How does an antibody grip a surface where carboxylates lie among greasy side chains? Charged groups are costly to take out of water, while nonpolar ones favor burial, and a binder has to accommodate both. That is the problem posed by this site on a metal-sulfur cluster assembly factor.

Target sequence: MQPADIPTALKHRLQRIEDPEMGLSILDLGLIYGFEEKDNAVRLTMTLTSPTCPMGGLITDQVEEALAACFPGKPTEVVVTFDPPWTPERMTDDAF

Starting antibody Fv: VH: QVQLVQSGAEVKKPGSSVKVSCKASGYNFEGNFMNWVRQAPGQGLEWMGRVFALDGWTDYAEKFKKRVTITADKSTSTAYMELSSLRSEDTAVYYCARLGLKGKEWDYWGQGTLVTVSS VL: EIVLTQSPDFQSVTPKEKVTITCSANSAVKSIYWYQQKPDQSPKLWVHGNGKLVSGVPSRFSGSGSGTDFTLTINSLEAEDAATYYCHHRGKKPFTFGGGTKVEIK

Predicted starting complex, target first:
């Protein structure tokens, strides 16, 4: 379960986006499942701590803003999935 | 200021169970793991498992998996470790600990609870 | 299970001398945490997994290493440093500790 190679500039911006309920950045919570460039577009795949997270829209909007800032002029997409669902195990500092 | 306050020392007979409590204050109990670590007299530290207090998700060392139950009560900010089928080699000090994670790197440890198993 | 082997088990060291404690893992770990424990006290986190000292830990301490081999160094031993030191990992469960190294003042 290694995170995809995320560009340093994007990683710095994602580090500032927090889940206010958990008090941690979305990066430290392990919410990022993947990052890829295909056909000159950028896609980031992520999850939320639950499907009913009331702050989900705010978090995903902030991720969209981070992508737009790091890849100006490119189409960007944020994909939210719960397959697999998030578990607290993803918060383990040294998980492989 | 953060405190983890554990229940008092216990003397138990082989074959019985013990349940140690750990009351947390001064931090967000729900958003953190509570770990349990034991130390037999004159010996090193042994990680037993942990619970994520918000939803009760648990992670156990295989050695203890069949005998340990770790729980959390959000309403009282209290974690519990129950160890069943006690043997003399279970004599140890049992610590609760909020071990640091990335983004929240500080550790907090309880004072320890001595459990003595003797016939 | 990842086994952490510390060396030495015990050392008695003249004040102001250098102390070196090694921690060897039976398979690679991402990082090692170091704990200090004094008699009748709970363990205290002393060095973070990235090698950064915990706030308040004297600069005479340092942690280094990678892969399977890690070292805690005290470059000039002080009386207050007499304690048992444990290495610890949080990679693959169980999150084990080394067997400990007891350091005494000669």
């Amino acid at each position: 379960m290694q995170p995809a190679d995320i560009p340093t500039a994007l990683k710095h911006r994602l580090q500032r986006i927090e889940d206010p309920e958990m008090g941690l950045s979305i990066l430290d919570l392990g919410l990022i499942y993947g990052f890829e460039e295909k056909d000159n577009a950028v896609r980031l795949t992520m999850t939320l701590t639950s499907p009913t997270c009331p702050m989900g829209g705010l978090i995903t909007d902030q991720v969209e803003e981070a992508l737009a800032a790091c890849f100006p002029g490119k189409p960007t997409e944020v994909v939210v999935t719960f397959d697999p669902p998030w578990t607290p195990e993803r918060m383990t500092d040294d998980a492989f | 200021q953060v405190q983890l306050v554990q229940s008092g020392a216990e003397v138990k007979k082989p074959g019985s169970s013990v349940k140690v409590s750990c009351k947390a204050s001064g931090y967000n109990f729900e958003g953190n793991f509570m770990n349990w670590v034991r130390q037999a007299p004159g010996q090193g530290l042994e990680w037993m498992g942990r619970v994520f207090a918000l939803d009760g998700w648990t992670d156990y060392a295989e050695k203890f998996k069949k005998r340990v139950t770790i729980t959390a009560d959000k309403s009282t900010s209290t974690a519990y470790m129950e160890l069943s089928s006690l043997r003399s080699e279970d004599t140890a000090v049992y610590y609760c600990a909020r071990l640091g994670l990335k983004g929240k790197e500080w550790d907090y440890w309880g004072q320890g609870t001595l459990v003595t198993v003797s016939s | 299970e990842i086994v952490l082997t510390q060396s030495p088990d015990f050392q008695s060291v003249t004040p102001k001398e250098k102390v070196t404690i090694t921690c060897s893992a039976n398979s690679a770990v991402k990082s090692i945490y170091w704990y200090q424990q004094k008699p009748d006290q709970s363990p205290k986190l002393w060095v973070h997994g990235n090698g950064k000292l915990v706030s308040g830990v004297p600069s005479r301490f340092s942690g280094s290493g990678s892969g399977t081999d890690f070292t805690l160094t005290i470059n000039s031993l002080e009386a207050e440093d007499a304690a048992t030191y444990y290495c610890h990992h949080r990679g693959k469960k169980p999150f084990t500790f080394g067997g400990g190294t007891k350091v005494e003042i000669k």

All structures and outcomes here are computed, not measured, with each predicted complex judged at its interface. Numbering runs sequentially along each chain. Antibody residues are marked heavy or light, and unmarked residues belong to the target. Each round is compared with the baseline, the best design so far.

## Round 1

Q: What does light Y33D do in CDR-L1?

A: It gives a poorer predicted binder. Light Tyr33 donates a hydrogen bond to Asp93, whereas the variant cannot be placed reliably on the target. Aspartate is shorter and brings negative charge toward an acid, which probably explains the loss.

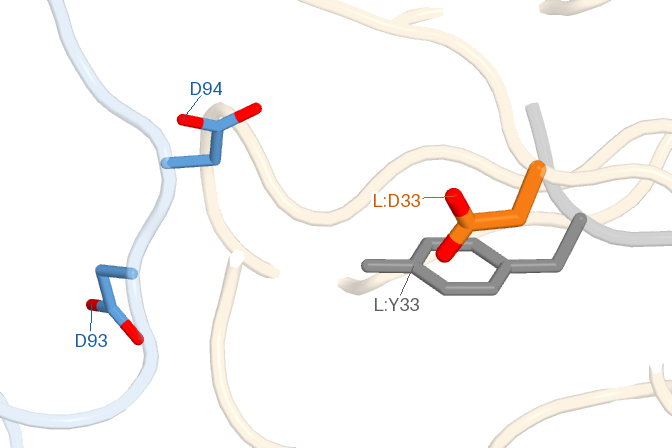
Light Y33D beside Asp93 and Asp94, with the old side chain gray, the new one orange and target residues blue. Here and below, any dashes link polar atoms that lie close in one sampled model; the description keeps to bonds found in a majority of the models.

## Round 2

Q: How does heavy N28I + K102N, in CDR-H1 and CDR-H3, fare?

A: Predicted binding is weaker. In the baseline, heavy Asn28 grazes Glu21 and Met22, and heavy Lys102 lies against Asp28. The variant has no dependable docked structure. Removing a positive charge beside Asp28 is a plausible cause, but the substitutions cannot be separated.

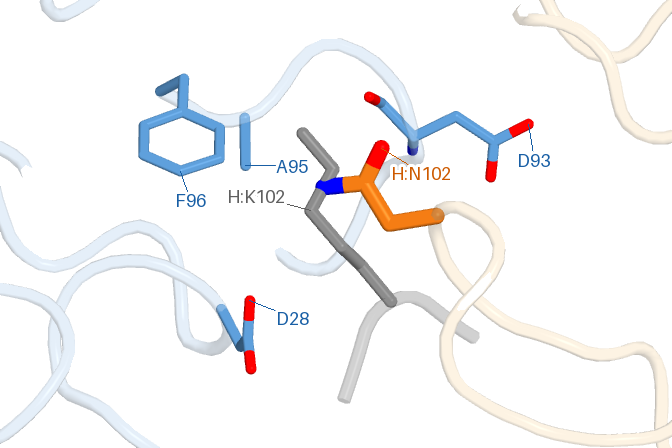
Heavy K102N with Asp28, Asp93, Ala95 and Phe96.

## Round 3

Q: What follows from heavy D55V + light S31R, in CDR-H2 and CDR-L1?

A: The pair is predicted to boost binding and becomes the baseline. Light Ser31 hydrogen-bonds to Asp94; the longer light Arg31 bonds to the backbone of Asp94 and Phe96. Heavy Asp55 only brushes Pro88, and its replacement finds no consistent partner.

The antibody repositions, gaining contacts with Glu21, Trp86 and Phe96 and giving up some with Met22 and Met91. Shedding an acid and adding a base should both suit an acidic surface, though neither is tested alone here.

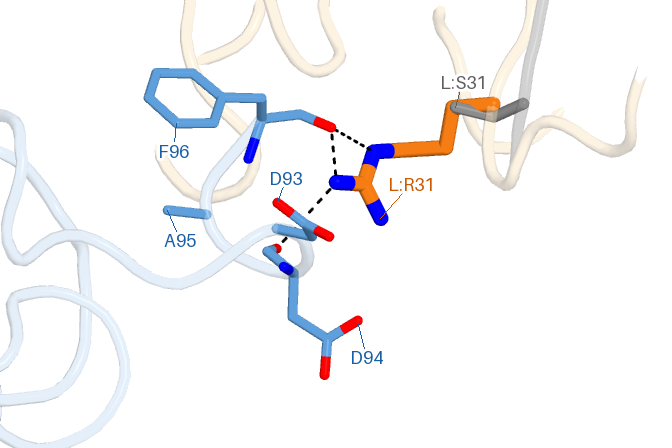
Light S31R with Asp93, Asp94, Ala95 and Phe96, the old binder overlaid on the new pose.

## Round 4

Q: What happens when light R31E reverses the charge at that CDR-L1 position?

A: Predicted affinity is much lower. Light Arg31 bonds to the backbone of Asp94 and Phe96, but with glutamate no credible binding mode emerges. Glutamate cannot donate those hydrogen bonds and is likely repelled by Asp93 and Asp94.

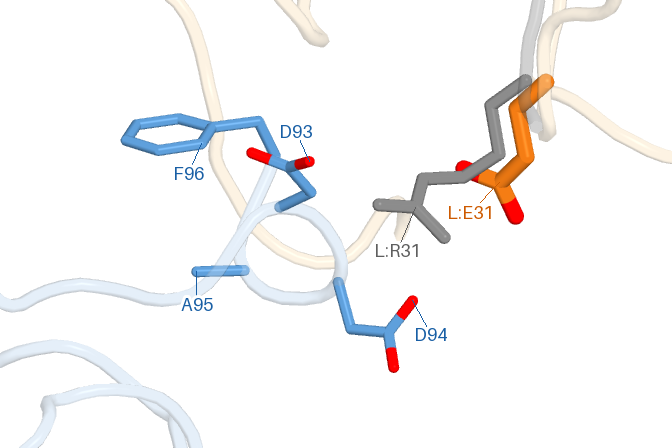
Light R31E with Asp93, Ala95, Asp94 and Phe96, the variant overlaid on the earlier pose.

## Round 5

Q: Where does heavy G31L + L101D, in CDR-H1 and CDR-H3, lead?

A: It is expected to be a weaker binder. The antibody docks differently, and heavy Leu31 rests on Met22, which the glycine only skimmed. Heavy Leu101, however, had covered Leu24 and Phe96, while heavy Asp101 merely grazes Asp93. Replacing a hydrophobic contact with an acid may cost more than the new leucine earns.

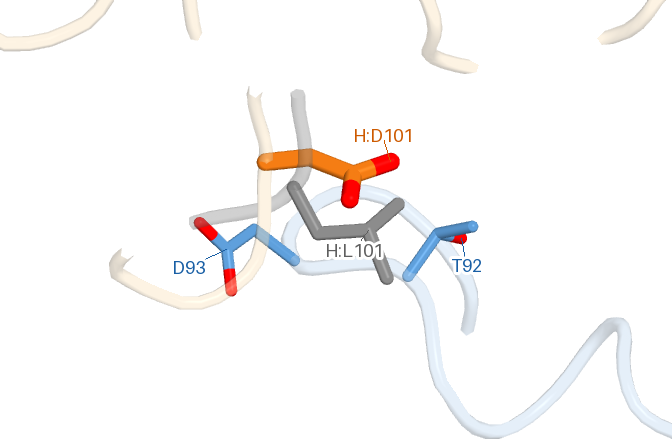
Heavy L101D with Thr92 and Asp93, the old binder overlaid on the new pose.

## Round 6

Q: What is the effect of light K92N in CDR-L3?

A: Predicted binding is stronger, and the substitution is kept. Light Lys92 forms a salt bridge with Asp93. Light Asn92 instead hydrogen-bonds to the backbone of Met91 and uses its own backbone to bond with Asp93. Heavy Leu101 regains Met91, while heavy Lys104 leaves Gly23. A short amide seems to fit here better than a long, flexible cation, even beside an acid.

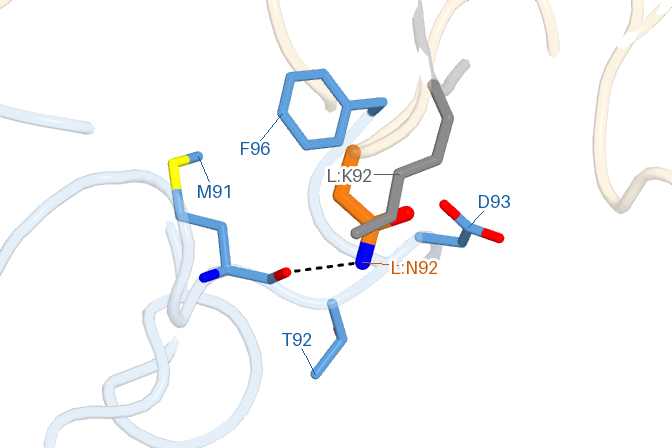
Light K92N with Met91, Thr92, Asp93 and Phe96.

## Round 7

Q: How does light G91R, next door in CDR-L3, turn out?

A: It is predicted to diminish binding. Light Gly91 sits at the fringe of Asp93 and Phe96, and arginine only brushes Asp93, forming no salt bridge. Heavy Lys102 gains Ala95, but light Asn92 loses its backbone bond to Asp93 and light Phe95 leaves Phe96. The added bulk may disturb the loop.

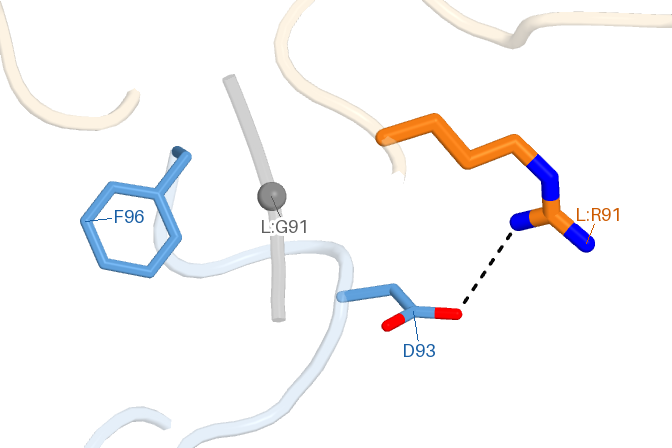
Light G91R with Asp93 and Phe96.

## Round 8

Q: What comes of heavy W57M + K102L + light R31M, across CDR-H2, CDR-H3 and CDR-L1?

A: The variant is a far poorer predicted binder, and its placement is uncertain. In the baseline, heavy Trp57 lies against Pro88 and Glu89, heavy Lys102 forms a salt bridge with Asp28, and light Arg31 bonds to the backbone of Asp93, Asp94 and Phe96. The new side chains supply neither a broad ring, a charge nor hydrogen-bond donors, but no single loss can be blamed.

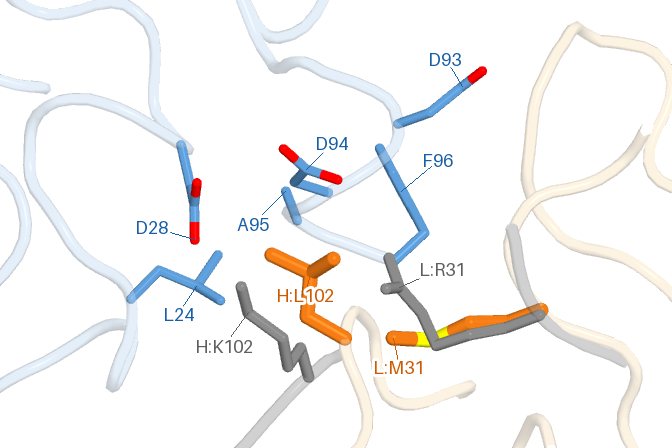
Heavy K102L + light R31M with Leu24, Asp28 and Asp93 through Phe96, the variant overlaid on the earlier pose.

## Round 9

Q: What does light R90Q change in CDR-L3?

A: Predicted affinity is lower. Arginine and glutamine both touch Phe96, so the direct contact explains little. Elsewhere, heavy Leu101 loses Leu24 and Met91, and light Asn92 loses its backbone bond to Asp93. Light Arg90 may help hold its neighbors in place.

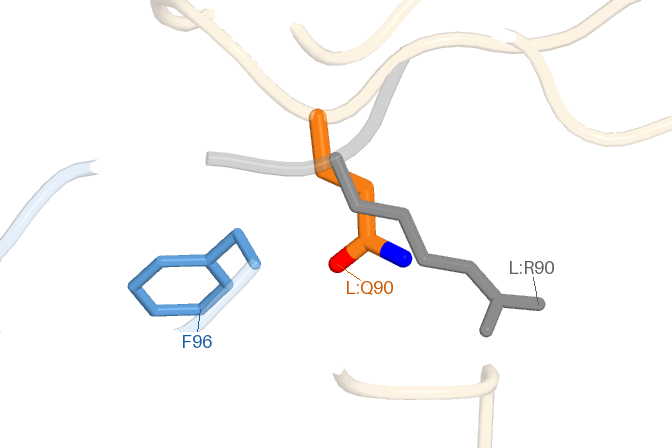
Light R90Q with Phe96.

## Round 10

Q: How does heavy F52I + light R31F + F95L, across CDR-H2, CDR-L1 and CDR-L3, compare?

A: It is a better predicted binder, and all three substitutions carry forward. Heavy Phe52 touches Met22, Trp86 and Pro88, whereas isoleucine keeps only Met22. Light Phe31 gives up the arginine's backbone hydrogen bonds, and light Leu95 lets go of Phe96.

Heavy Asn28 and heavy Leu54 gain contacts with Glu21, although acidic heavy Glu30 also approaches it. With so much lost, the contacts do not readily explain the gain.

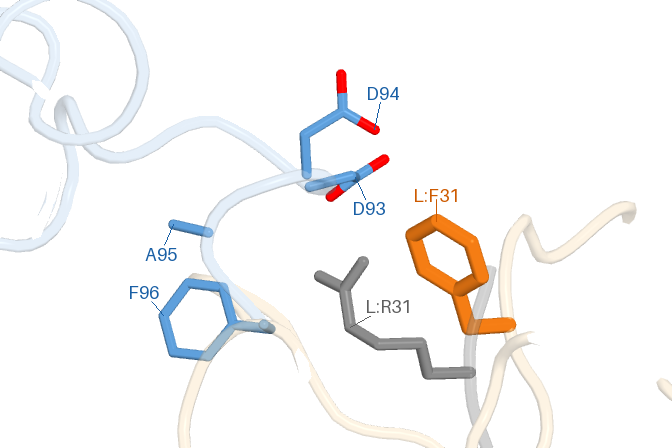
Light R31F with Asp93, Asp94, Ala95 and Phe96.

## Round 11

Q: What happens with light G91N in CDR-L3?

A: Predicted binding is much weaker. Light Gly91 skims Phe96, and asparagine makes no lasting contact. The antibody shifts: heavy Ile52 moves from Met22 to Pro88 and Met91, heavy Asn28 loses its bond to Glu21, and heavy Asp59 nears the similarly charged Glu89. A side chain here apparently can unsettle distant contacts.

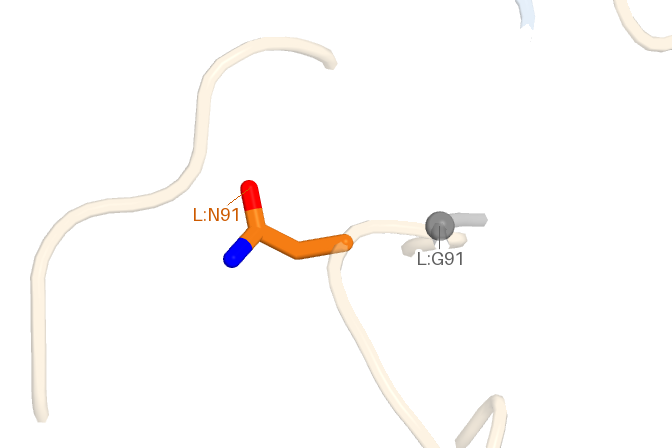
Light G91N, the old binder overlaid on the new pose, with no target residue near enough to draw.

## Round 12

Q: What does light F31R do in CDR-L1?

A: The variant is expected to be a stronger binder and becomes the baseline. Light Phe31 only grazes Asp93, Asp94 and Phe96. Arginine forms salt bridges with both aspartates and hydrogen-bonds to the backbone of Asp93 and Phe96, while light Asn92 loses a contact with Glu89.

This isolates arginine's advantage, probably its combination of charge and donor groups. It also suggests that round 10 gained despite the phenylalanine.

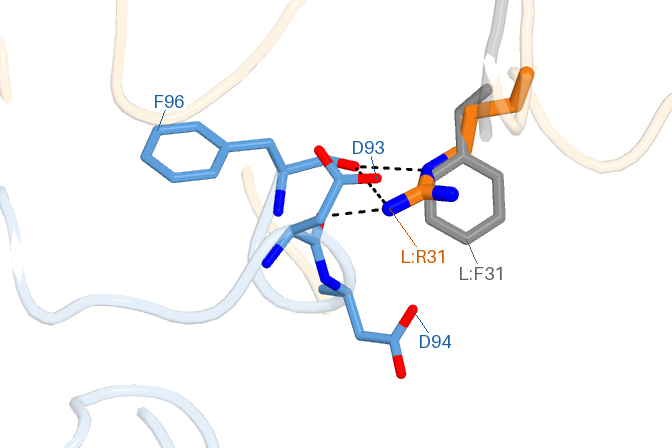
Light F31R with Asp93, Asp94 and Phe96.

## Round 13

Q: What results from heavy I52L + light G91N, in CDR-H2 and CDR-L3?

A: Predicted affinity is essentially unchanged, so the baseline stays. Heavy Leu52 adds Trp86 and Pro88 to the isoleucine's Met22 contact, while light Asn91, like the glycine, only brushes Asp93. Heavy Val55 leaves Pro88, light Arg31 loses its Asp93 salt bridge, and light Asn92 its bond to Met91. The leucine's wider reach may offset these losses.

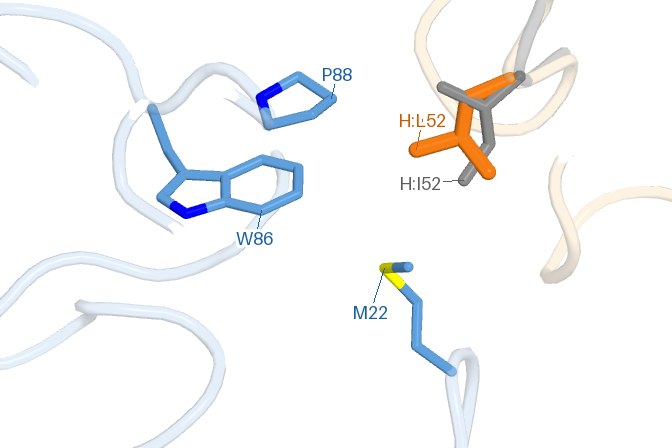
Heavy I52L with Met22, Trp86 and Pro88.

## Round 14

Q: How does heavy G103A + K104Q + light G91N, in the two CDR3 loops, fare?

A: It is predicted to diminish binding sharply. Neither heavy Gly103 nor its replacement engages the target, glutamine drops the bond from heavy Lys104 to the Met22 backbone, and light Asn91 only grazes Asp94. The antibody moves, with heavy Ile52 again trading Met22 for Pro88 and Met91. The resemblance to round 11 suggests that light Asn91 contributes.

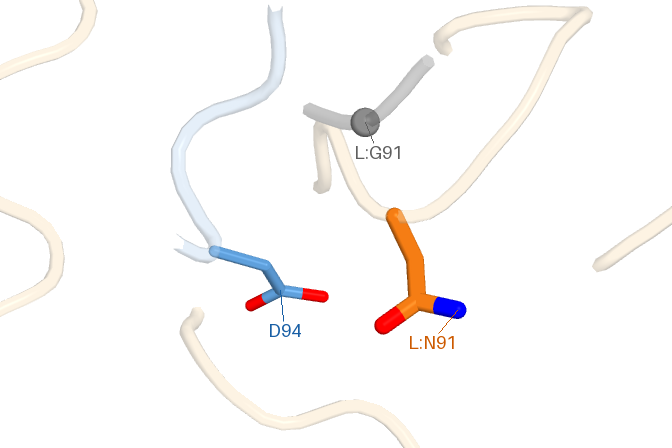
Light G91N with Asp94, the old binder overlaid on the new pose.

## Round 15

Q: What is the effect of heavy K102M in CDR-H3?

A: This is a poorer predicted binder. Methionine keeps the lysine's backbone hydrogen bond with Ala95 and adds contact with Phe96, but cannot form its salt bridge with Asp28. Light Arg31 also loses its Asp93 salt bridge, and light Tyr33 its bond to the Phe96 backbone. The extra nonpolar contact apparently does not repay those losses.

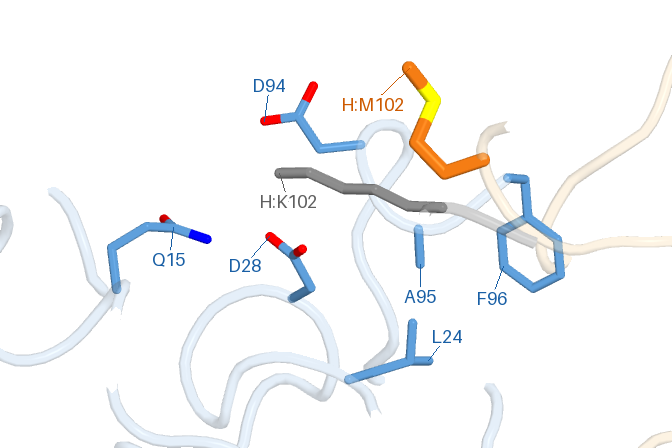
Heavy K102M with Gln15, Leu24, Asp28, Asp94, Ala95 and Phe96.

## Round 16

Q: What about heavy I52L + K102M + K104Q, in CDR-H2 and CDR-H3?

A: Predicted binding is about level, and the baseline is retained. Heavy Met102 again trades Asp28 for Phe96, heavy Gln104 loses the Met22 backbone bond, and light Arg31 loses its salt bridges. In return, heavy Leu52 extends to Trp86 and Pro88, and light Arg90 meets Phe96. As in round 13, the leucine may compensate, though it is never tested alone.

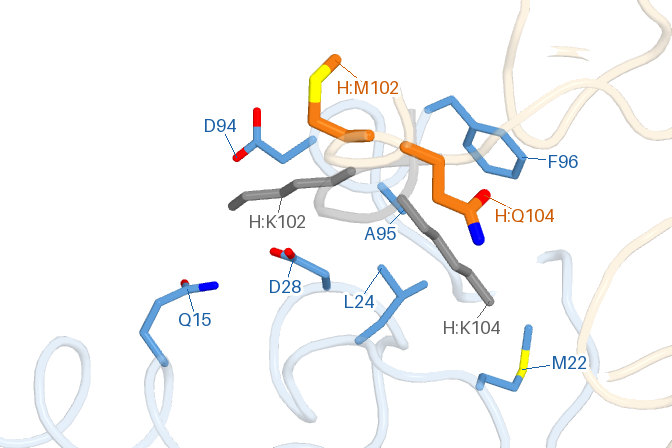
Heavy K102M + K104Q with Gln15, Met22, Leu24, Asp28, Asp94, Ala95 and Phe96.

## Round 17

Q: Where does heavy K102M + light G91N, in the two CDR3 loops, lead?

A: Predicted affinity is far lower. In the baseline, heavy Lys102 links Asp28 and Ala95, and light Gly91 borders Asp93 and Phe96. The variant yields no trustworthy complex to inspect. Each substitution is unfavorable alone, and their costs plausibly compound.

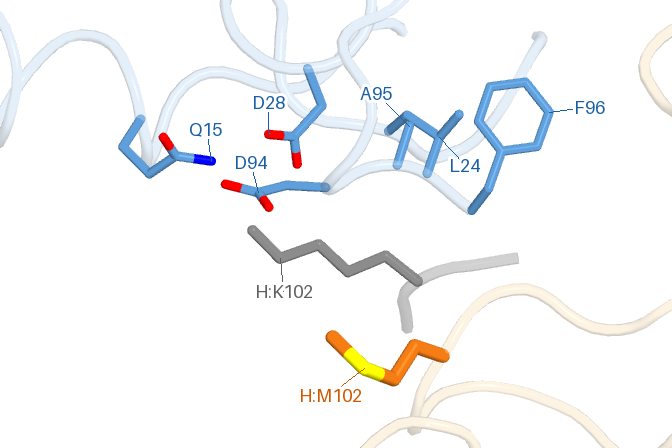
Heavy K102M with Gln15, Leu24, Asp28, Asp94, Ala95 and Phe96, the variant overlaid on the earlier pose.

## The resulting design

The best design comes from round 12 and differs from the start by heavy F52I + D55V + light S31R + K92N + F95L. It is a far better predicted binder than the starting antibody, with a confidently modelled interface.

Final sequence: VH: QVQLVQSGAEVKKPGSSVKVSCKASGYNFEGNFMNWVRQAPGQGLEWMGRVIALVGWTDYAEKFKKRVTITADKSTSTAYMELSSLRSEDTAVYYCARLGLKGKEWDYWGQGTLVTVSS VL: EIVLTQSPDFQSVTPKEKVTITCSANSAVKRIYWYQQKPDQSPKLWVHGNGKLVSGVPSRFSGSGSGTDFTLTINSLEAEDAATYYCHHRGNKPLTFGGGTKVEIK

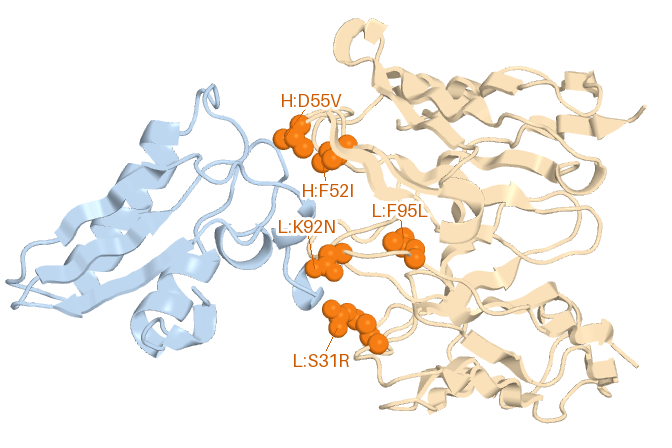
The whole final complex, target pale blue and binder pale orange, with side chains that differ from the start as orange spheres.

The predictions favor positive charge placed where it finds a partner: light Arg31 at Asp93 and Asp94, and heavy Lys102 at Asp28. Light Lys30 adds a salt bridge to Asp94. Exposed backbone from Glu89 to Phe96 suits hydrogen-bond donors, notably light Tyr33 and light Asn92, which does better than lysine.

The nonpolar patches are matched by hydrophobic side chains. Heavy Ile52 and heavy Leu54 cover Met22, heavy Phe33, heavy Val55 and heavy Trp57 surround Pro88, and heavy Leu101 spans Leu24 and Phe96. Leucine also appears tolerated at heavy 52.

The predictions disfavor acids at light 31 and light 33, and probably at heavy 101. They also favor keeping light Arg90, light Gly91 and heavy Lys102: every replacement tested alone weakens predicted binding, and combinations containing one at best break even.